Scientist: An isoleucine sits on a strand beside a glutamate-rich helix in our target, an HPr domain-containing protein.

The target sequence is: MANANNAAIVEISQTANKFRSSIVLQYDNKYIDVKSILGLFTTLLTTSNYDLHVHGPDAEEAKAAMAEVFQKHGLTINSIQD

The starting antibody Fv is: VH: EVQLQESGPSLVKPSQTLSLTCSVTGDPVTKRRVSWIRKFPGNKLEYMGYIDYEGDTYYHPSLKSRISITRDTSKNQYYLQLNSVTTEDTATYYCASRGLSVWGAGTTVTVSS VL: DIVLTQSPATLSVTPGDSVSLSCRASQSVGMRLHWYQQKSHESPRLLIKYATLRASGIPSRFSGSGSGTDFTLSINSVETEDFGMYFCQQSNTPLTTFGGGTKLEIK

Modelled complex:
Amino acid sequence: MANANNAAIVEISQTANKFRSSIVLQYDNKYIDVKSILGLFTTLLTTSNYDLHVHGPDAEEAKAAMAEVFQKHGLTINSIQD
Amino acid sequence: EVQLQESGPSLVKPSQTLSLTCSVTGDPVTKRRVSWIRKFPGNKLEYMGYIDYEGDTYYHPSLKSRISITRDTSKNQYYLQLNSVTTEDTATYYCASRGLSVWGAGTTVTVSS
Amino acid sequence: DIVLTQSPATLSVTPGDSVSLSCRASQSVGMRLHWYQQKSHESPRLLIKYATLRASGIPSRFSGSGSGTDFTLSINSVETEDFGMYFCQQSNTPLTTFGGGTKLEIK
């Protein structure tokens, strides 16, 4: 079986790196840079309570891309906000 | 907190140019995609166009011969100009930002002789 | 142009009822479908973004579902402040379009 968590982490990081905006995952009072593949590996993507914070000049495009890539991998976003 | 407010004339005569200003306050980012939307009598919403972060514009195809969206980033203001108006342009005009999550209060413009 | 068709045009309900509002797109918009509420003399208020995500401060009785061409806004146990117009909006193309709206009114 393919490691779906690894594939998700790579695609999420690659997608985030297309944008100039900062993209931050909040989990249990921790803030993880979504552009950092190492940061994502240290965060368990097995919960359904991901909060994303997106700030920058292309933030709306980045939010849309994040919603799509998380949905593609069956990951549930609780909120996306600035 | 971010606030948008439209300003401009409430009455414009046919064939004249409608000019509106969208003033943004409380936003530390001075370059955003800002959209203009209008609501006709009868509750129909029409997306008119936008100016994006880099200053590039997009206009509704039915308006592109008459519309101009511009900005002054030093004032955090965005402008709508609609030339050669007719009574069909009577509407409430809104500016909006942040993926249409933040809207101005709207300004009602009547086109009448 | 992507045409969004909302149905029904009017829903007459009693507070406490649960309702579903439909929005159908003429071609796929993926998850780029958003829901707004507009009360008389107010600006549109974003309720649901990206088909399923509640906007900040929106009560949990509002929920969205669907993808592609068929979308639903659900209101569980309608409250008196919920009466007004509801619009869907797609952002899949540069020419953003809105649905014609559904009026939610008291029976």

Where do they meet?

Colleague: VL covers that isoleucine, Ile80, and the helix around Ala64, while VH reaches Arg20, Pro57, Glu61 and Asp82. Antibody residues carry VH or VL, numbered sequentially along each chain; the rest are the target's. All structures and binding effects are computed, not measured, and may be mistaken.

Scientist: What comes of VL methionine 31 to isoleucine with VL lysine 49 to arginine?

Colleague: Predicted binding is stronger, making this the parent sequence. In CDR-L1, VL Ile31 extends methionine's packing on Gln71 to Ala67 and Glu68. Framework VL Arg49 loses lysine's hydrogen bond to the Ile80 backbone, so the broader packing seems the likelier benefit.

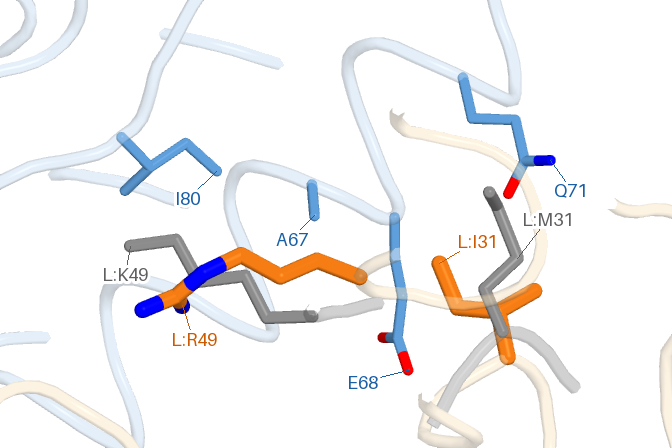
VL Ile31 and VL Arg49 near Ala67, Glu68, Gln71 and Ile80, with old side chains gray, new ones orange and target residues blue. Only one of the repeated predictions is pictured each time, with dashes for its possible hydrogen bonds; some don't hold up in repeat predictions, and the text doesn't count them.

Scientist: And VH tyrosine 53 to glutamate with VL isoleucine 31 to valine?

Colleague: Predicted binding weakens, so the parent stays. VH Tyr53, in CDR-H2, rests on Gly56 and Pro57. Glutamate puts charge there and valine shortens the helix contact, but this design has no reliable placement, so these explanations are inferences.

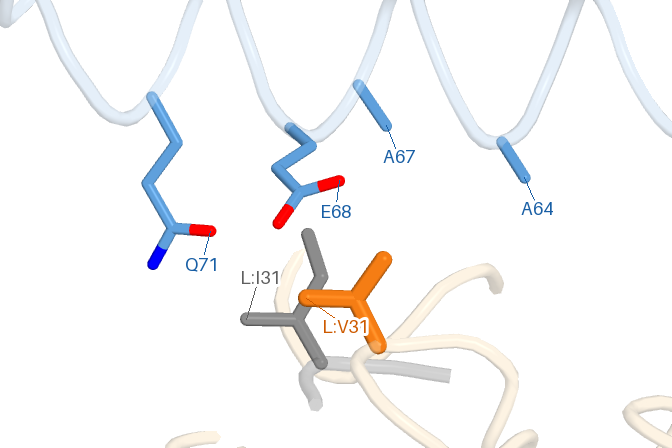
VL isoleucine 31 to valine, beside Ala67, Glu68 and Gln71.

Scientist: What about VH tyrosine 53 to glycine and VH arginine 98 to isoleucine?

Colleague: Much weaker predicted binding; neither is kept. Glycine removes the side chain covering Pro57. VH Arg98, in CDR-H3, only grazes Glu60, Lys63, Gln81 and Asp82, though its charge may suit that acidic neighborhood. The new contacts are uncertain.

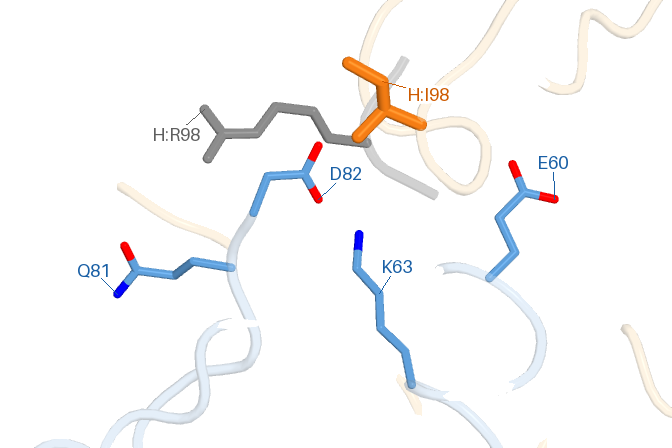
VH arginine 98 to isoleucine, near Glu60, Lys63 and Asp82.

Scientist: Suppose we take VH arginine 98 to leucine and VL arginine 54 to asparagine?

Colleague: The prediction is weaker binding, with no settled arrangement, and the parent stands. Both arginines make only glancing contacts, VL Arg54 with Asn78, so contacts explain little. Losing positive charge against an acidic site may matter.

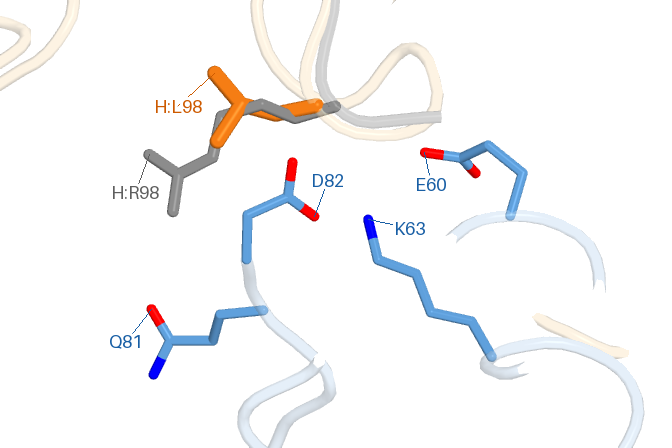
VH arginine 98 to leucine, overlaid on the parent complex near Glu60 and Asp82.

Scientist: How does VH glutamate 54 to serine fare with VL tyrosine 50 to glutamate?

Colleague: Predicted binding is far weaker, and both are dropped. VH Glu54 merely brushes Arg20 and Pro57, whereas VL Tyr50, in CDR-L2, lies on Ala64, Ala67 and Ile80. A carboxylate probably suits that nonpolar patch poorly, though its position is unresolved.

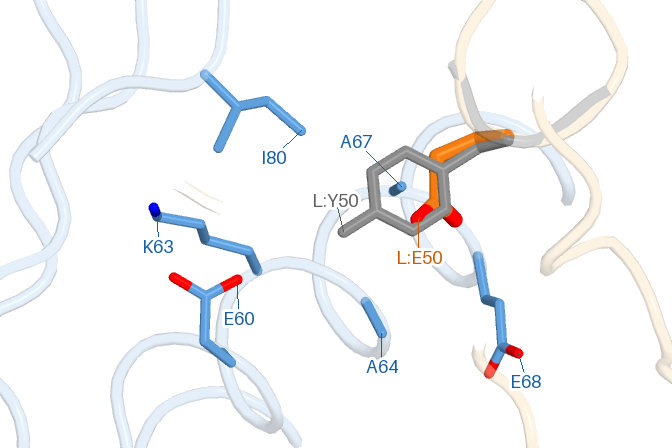
VL tyrosine 50 to glutamate, overlaid on the parent complex near Ala64, Ala67 and Ile80.

Scientist: And VL tyrosine 50 to histidine with VL leucine 53 to asparagine?

Colleague: Binding is predicted to be weaker, so the parent remains. VL Leu53 lies against Ile77 and Ile80, beside the tyrosine. The model cannot place this design confidently, but both replacements are more polar and plausibly cover those hydrophobic residues less well.

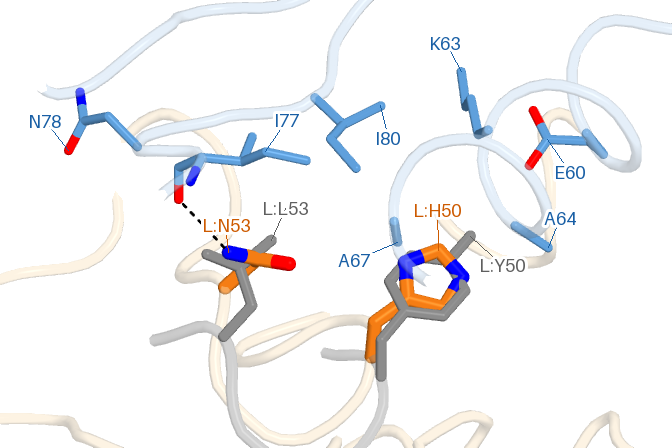
VL His50 and VL Asn53 near Ala64, Ala67, Ile77 and Ile80.

Scientist: What follows from VH arginine 33 to asparagine and VL leucine 53 to isoleucine?

Colleague: Much stronger predicted binding, giving a new parent sequence. In CDR-H1, VH Asn33 swaps a salt bridge to Glu61 for a hydrogen bond. VL Ile53 keeps Ile77 and Ile80 and adds Ser79. Its branching may fit the strand better, but neither mutation is isolated.

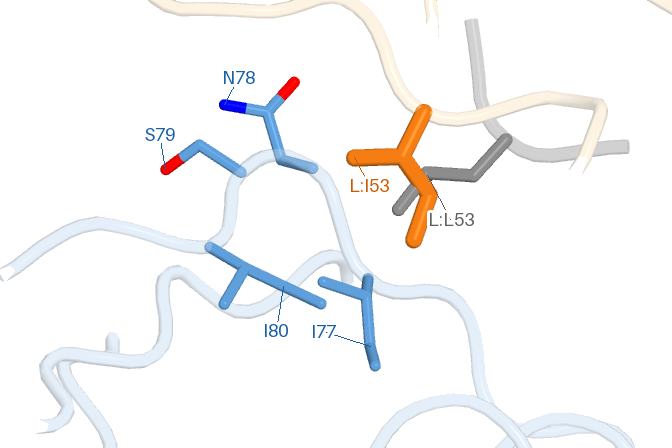
VL leucine 53 to isoleucine, against Ile77, Ser79 and Ile80.

Scientist: How about VH arginine 98 to valine, VL arginine 49 to glutamate and VL tyrosine 50 to valine?

Colleague: Predicted binding becomes much weaker; none carries forward. Glutamate could relieve VL Arg49's repulsion with Lys63. However, the valines cannot reproduce VH Arg98's salt bridge to Asp82 or VL Tyr50's hydrogen bond to the Ala64 backbone. No dependable complex emerges.

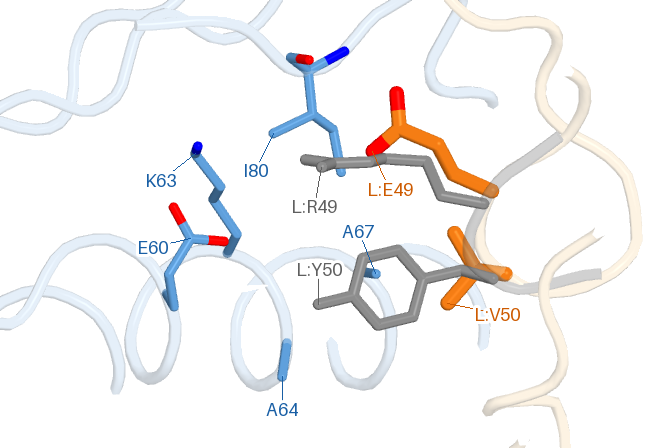
VL Glu49 and VL Val50, overlaid on the parent complex near Lys63, Ala64 and Ile80.

Scientist: And VH arginine 32 to lysine with VH tyrosine 53 to asparagine?

Colleague: Far weaker binding is predicted, so we keep the parent. VH Arg32's salt bridge to Asp82 disappears, as does VH Tyr53's packing on Pro57 and Asp58. The antibody shifts, gaining VL contacts with Glu60, Ala67 and Asn78 but losing further VH bonds to Glu60, Glu61 and Asp82, apparently a poor exchange.

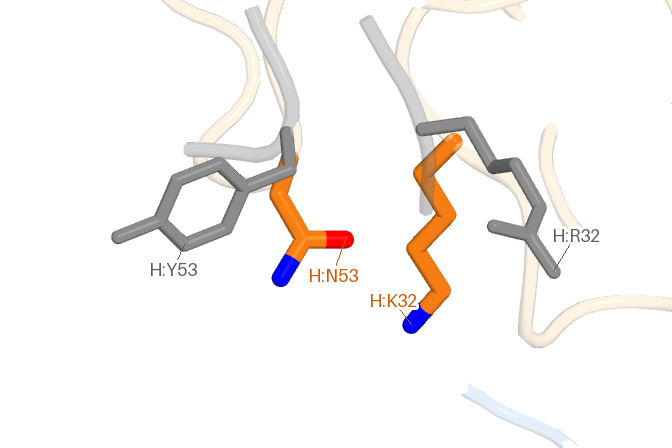
VH arginine 32 to lysine and VH tyrosine 53 to asparagine, with the parent overlaid on the new placement.

Scientist: What happens with VH tyrosine 53 to phenylalanine and VH glycine 99 to asparagine?

Colleague: Predicted binding is much weaker, and both are discarded. Phenylalanine retains the ring that meets Pro57. VH Gly99 hydrogen-bonds to Glu60 through its backbone, and a side chain might crowd that approach, though no trustworthy structure confirms it.

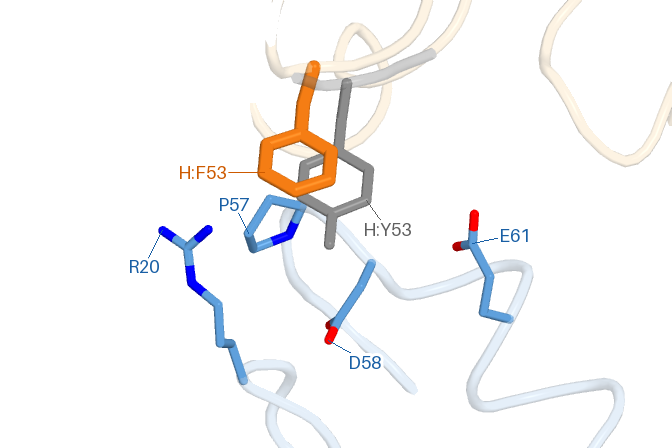
VH tyrosine 53 to phenylalanine, overlaid on the parent complex near Pro57 and Asp58.

Scientist: Then VH arginine 98 to valine, VL arginine 32 to glutamate and VL arginine 49 to tyrosine?

Colleague: The parent stays, as predicted binding is far weaker. The placement is uncertain, but the first two mutations remove the partners of Asp82 and Glu68, and VL Glu32 would probably repel Glu68. Removing the positive charge near Lys63 seems insufficient compensation.

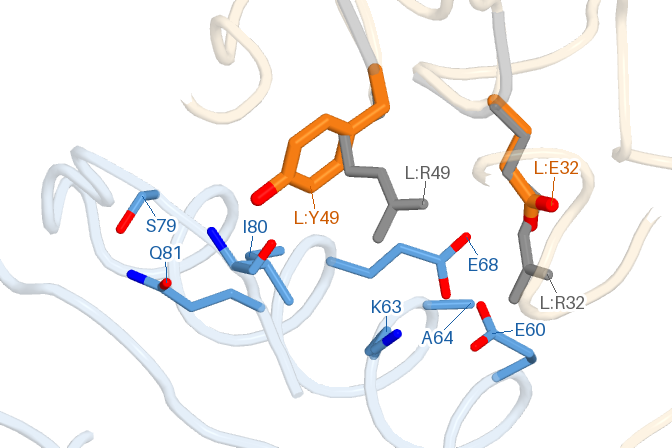
VL Glu32 and VL Tyr49, overlaid on the parent complex near Lys63, Glu68 and Ile80.

Scientist: And VH glycine 99 to alanine with VL tyrosine 50 to lysine?

Colleague: Much weaker in predicted binding, so neither survives. Even a methyl might disturb the backbone bond to Glu60, while lysine replaces a ring lying on Lys63 with a like charge. Without a reliable complex, either could be responsible.

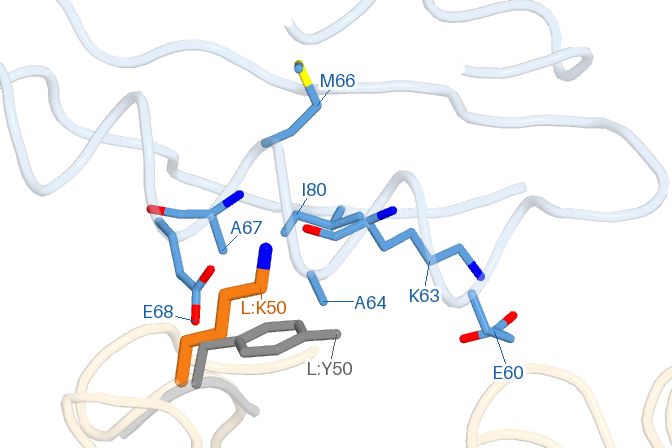
VL tyrosine 50 to lysine, overlaid on the parent complex near Lys63, Ala64 and Ala67.

Scientist: What of VH asparagine 33 to arginine, VH tyrosine 53 to valine and VL leucine 95 to proline?

Colleague: Predicted binding strengthens, and this becomes the parent sequence. VH Arg33 regains the Glu61 salt bridge and leans on Glu60. VH Val53 keeps Pro57 but not Asp58, suggesting a ring is dispensable. Neither residue at VL 95 makes steady contact. VH Glu54 now pairs with Arg20, and VL Arg49 packs on Ile80 and takes over the Asp82 salt bridge from VH Arg32 and VH Arg98.

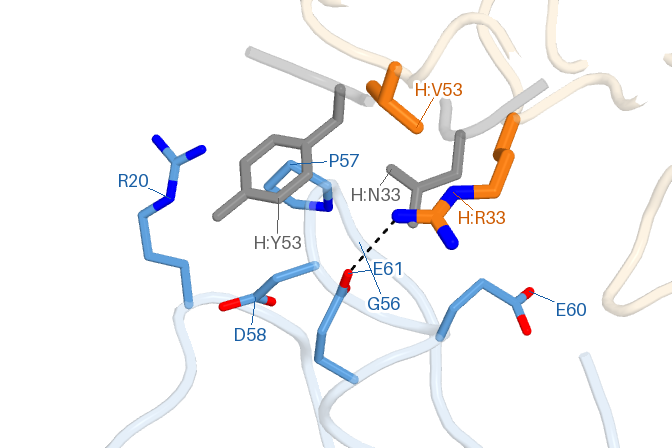
VH Arg33 and VH Val53 near Pro57, Glu60 and Glu61.

Scientist: And VH arginine 33 to histidine with VL arginine 49 to lysine?

Colleague: Far weaker predicted binding leaves the parent unchanged. Histidine is mostly neutral and lysine shorter than arginine, so the bridges to Glu61 and Asp82 may suffer. The new contacts are unresolved, and the starting antibody accommodates that lysine, so context probably matters.

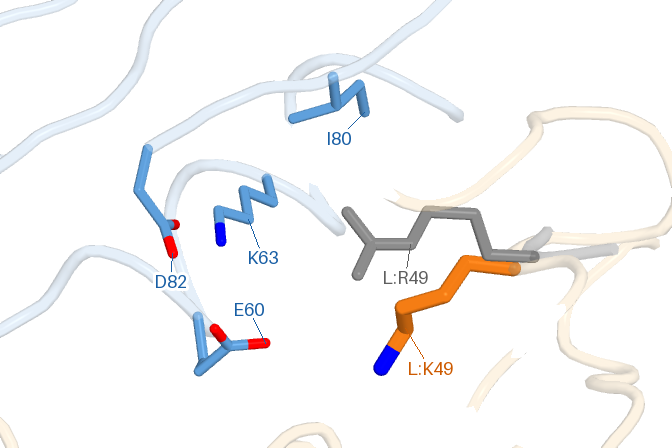
VL arginine 49 to lysine, near Lys63, Ile80 and Asp82.

Scientist: What about VL glycine 30 to serine and VL threonine 96 to tyrosine?

Colleague: Stronger binding is predicted, and both are kept. VL Ser30 hydrogen-bonds to Glu68, where glycine has no steady contact. VL 96, in CDR-L3, has none before or after, so any contribution is presumably indirect. VH Arg32 gains a hydrogen bond to the Asp82 backbone, although VH Asp52 now sits near the like-charged Glu61.

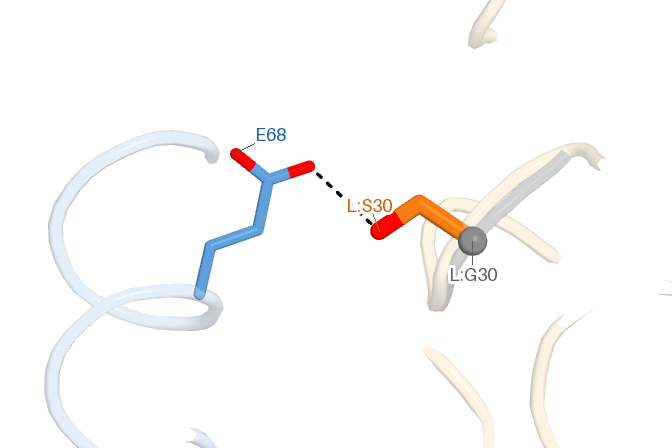
VL glycine 30 to serine, beside Glu68.

Scientist: Which design is best overall?

Colleague: That last one, with a confidently modelled interface and much stronger predicted binding than the start: VH: EVQLQESGPSLVKPSQTLSLTCSVTGDPVTKRRVSWIRKFPGNKLEYMGYIDVEGDTYYHPSLKSRISITRDTSKNQYYLQLNSVTTEDTATYYCASRGLSVWGAGTTVTVSS VL: DIVLTQSPATLSVTPGDSVSLSCRASQSVSIRLHWYQQKSHESPRLLIRYATIRASGIPSRFSGSGSGTDFTLSINSVETEDFGMYFCQQSNTPPYTFGGGTKLEIK

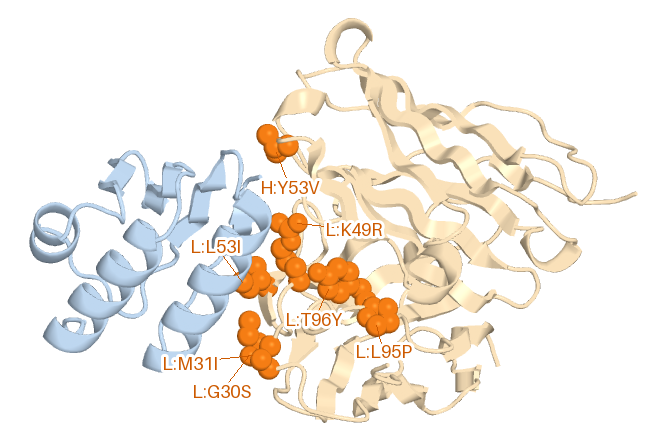
The final complex, target pale blue and antibody pale orange, with side chains differing from the start as orange spheres.

Scientist: So what does this target want?

Colleague: The predictions favor a hydrophobic center: VL Tyr50 over Ala64 and Ala67, VL Ile31 along the helix and VL Ile53 against Ile77 and Ile80. Around it they favor charge partners: VH Arg33 for Glu61, VL Arg32 for Glu68, VL Arg49 for Asp82 and VH Glu54 for Arg20. VL Ser30 adds a hydrogen bond, and compact VH Val53 covers Pro57. They disfavor replacing VL Tyr50, putting hydrophobic residues at VH 98 or adding a side chain at VH Gly99. Since mutations always come in combination, each preference remains an inference.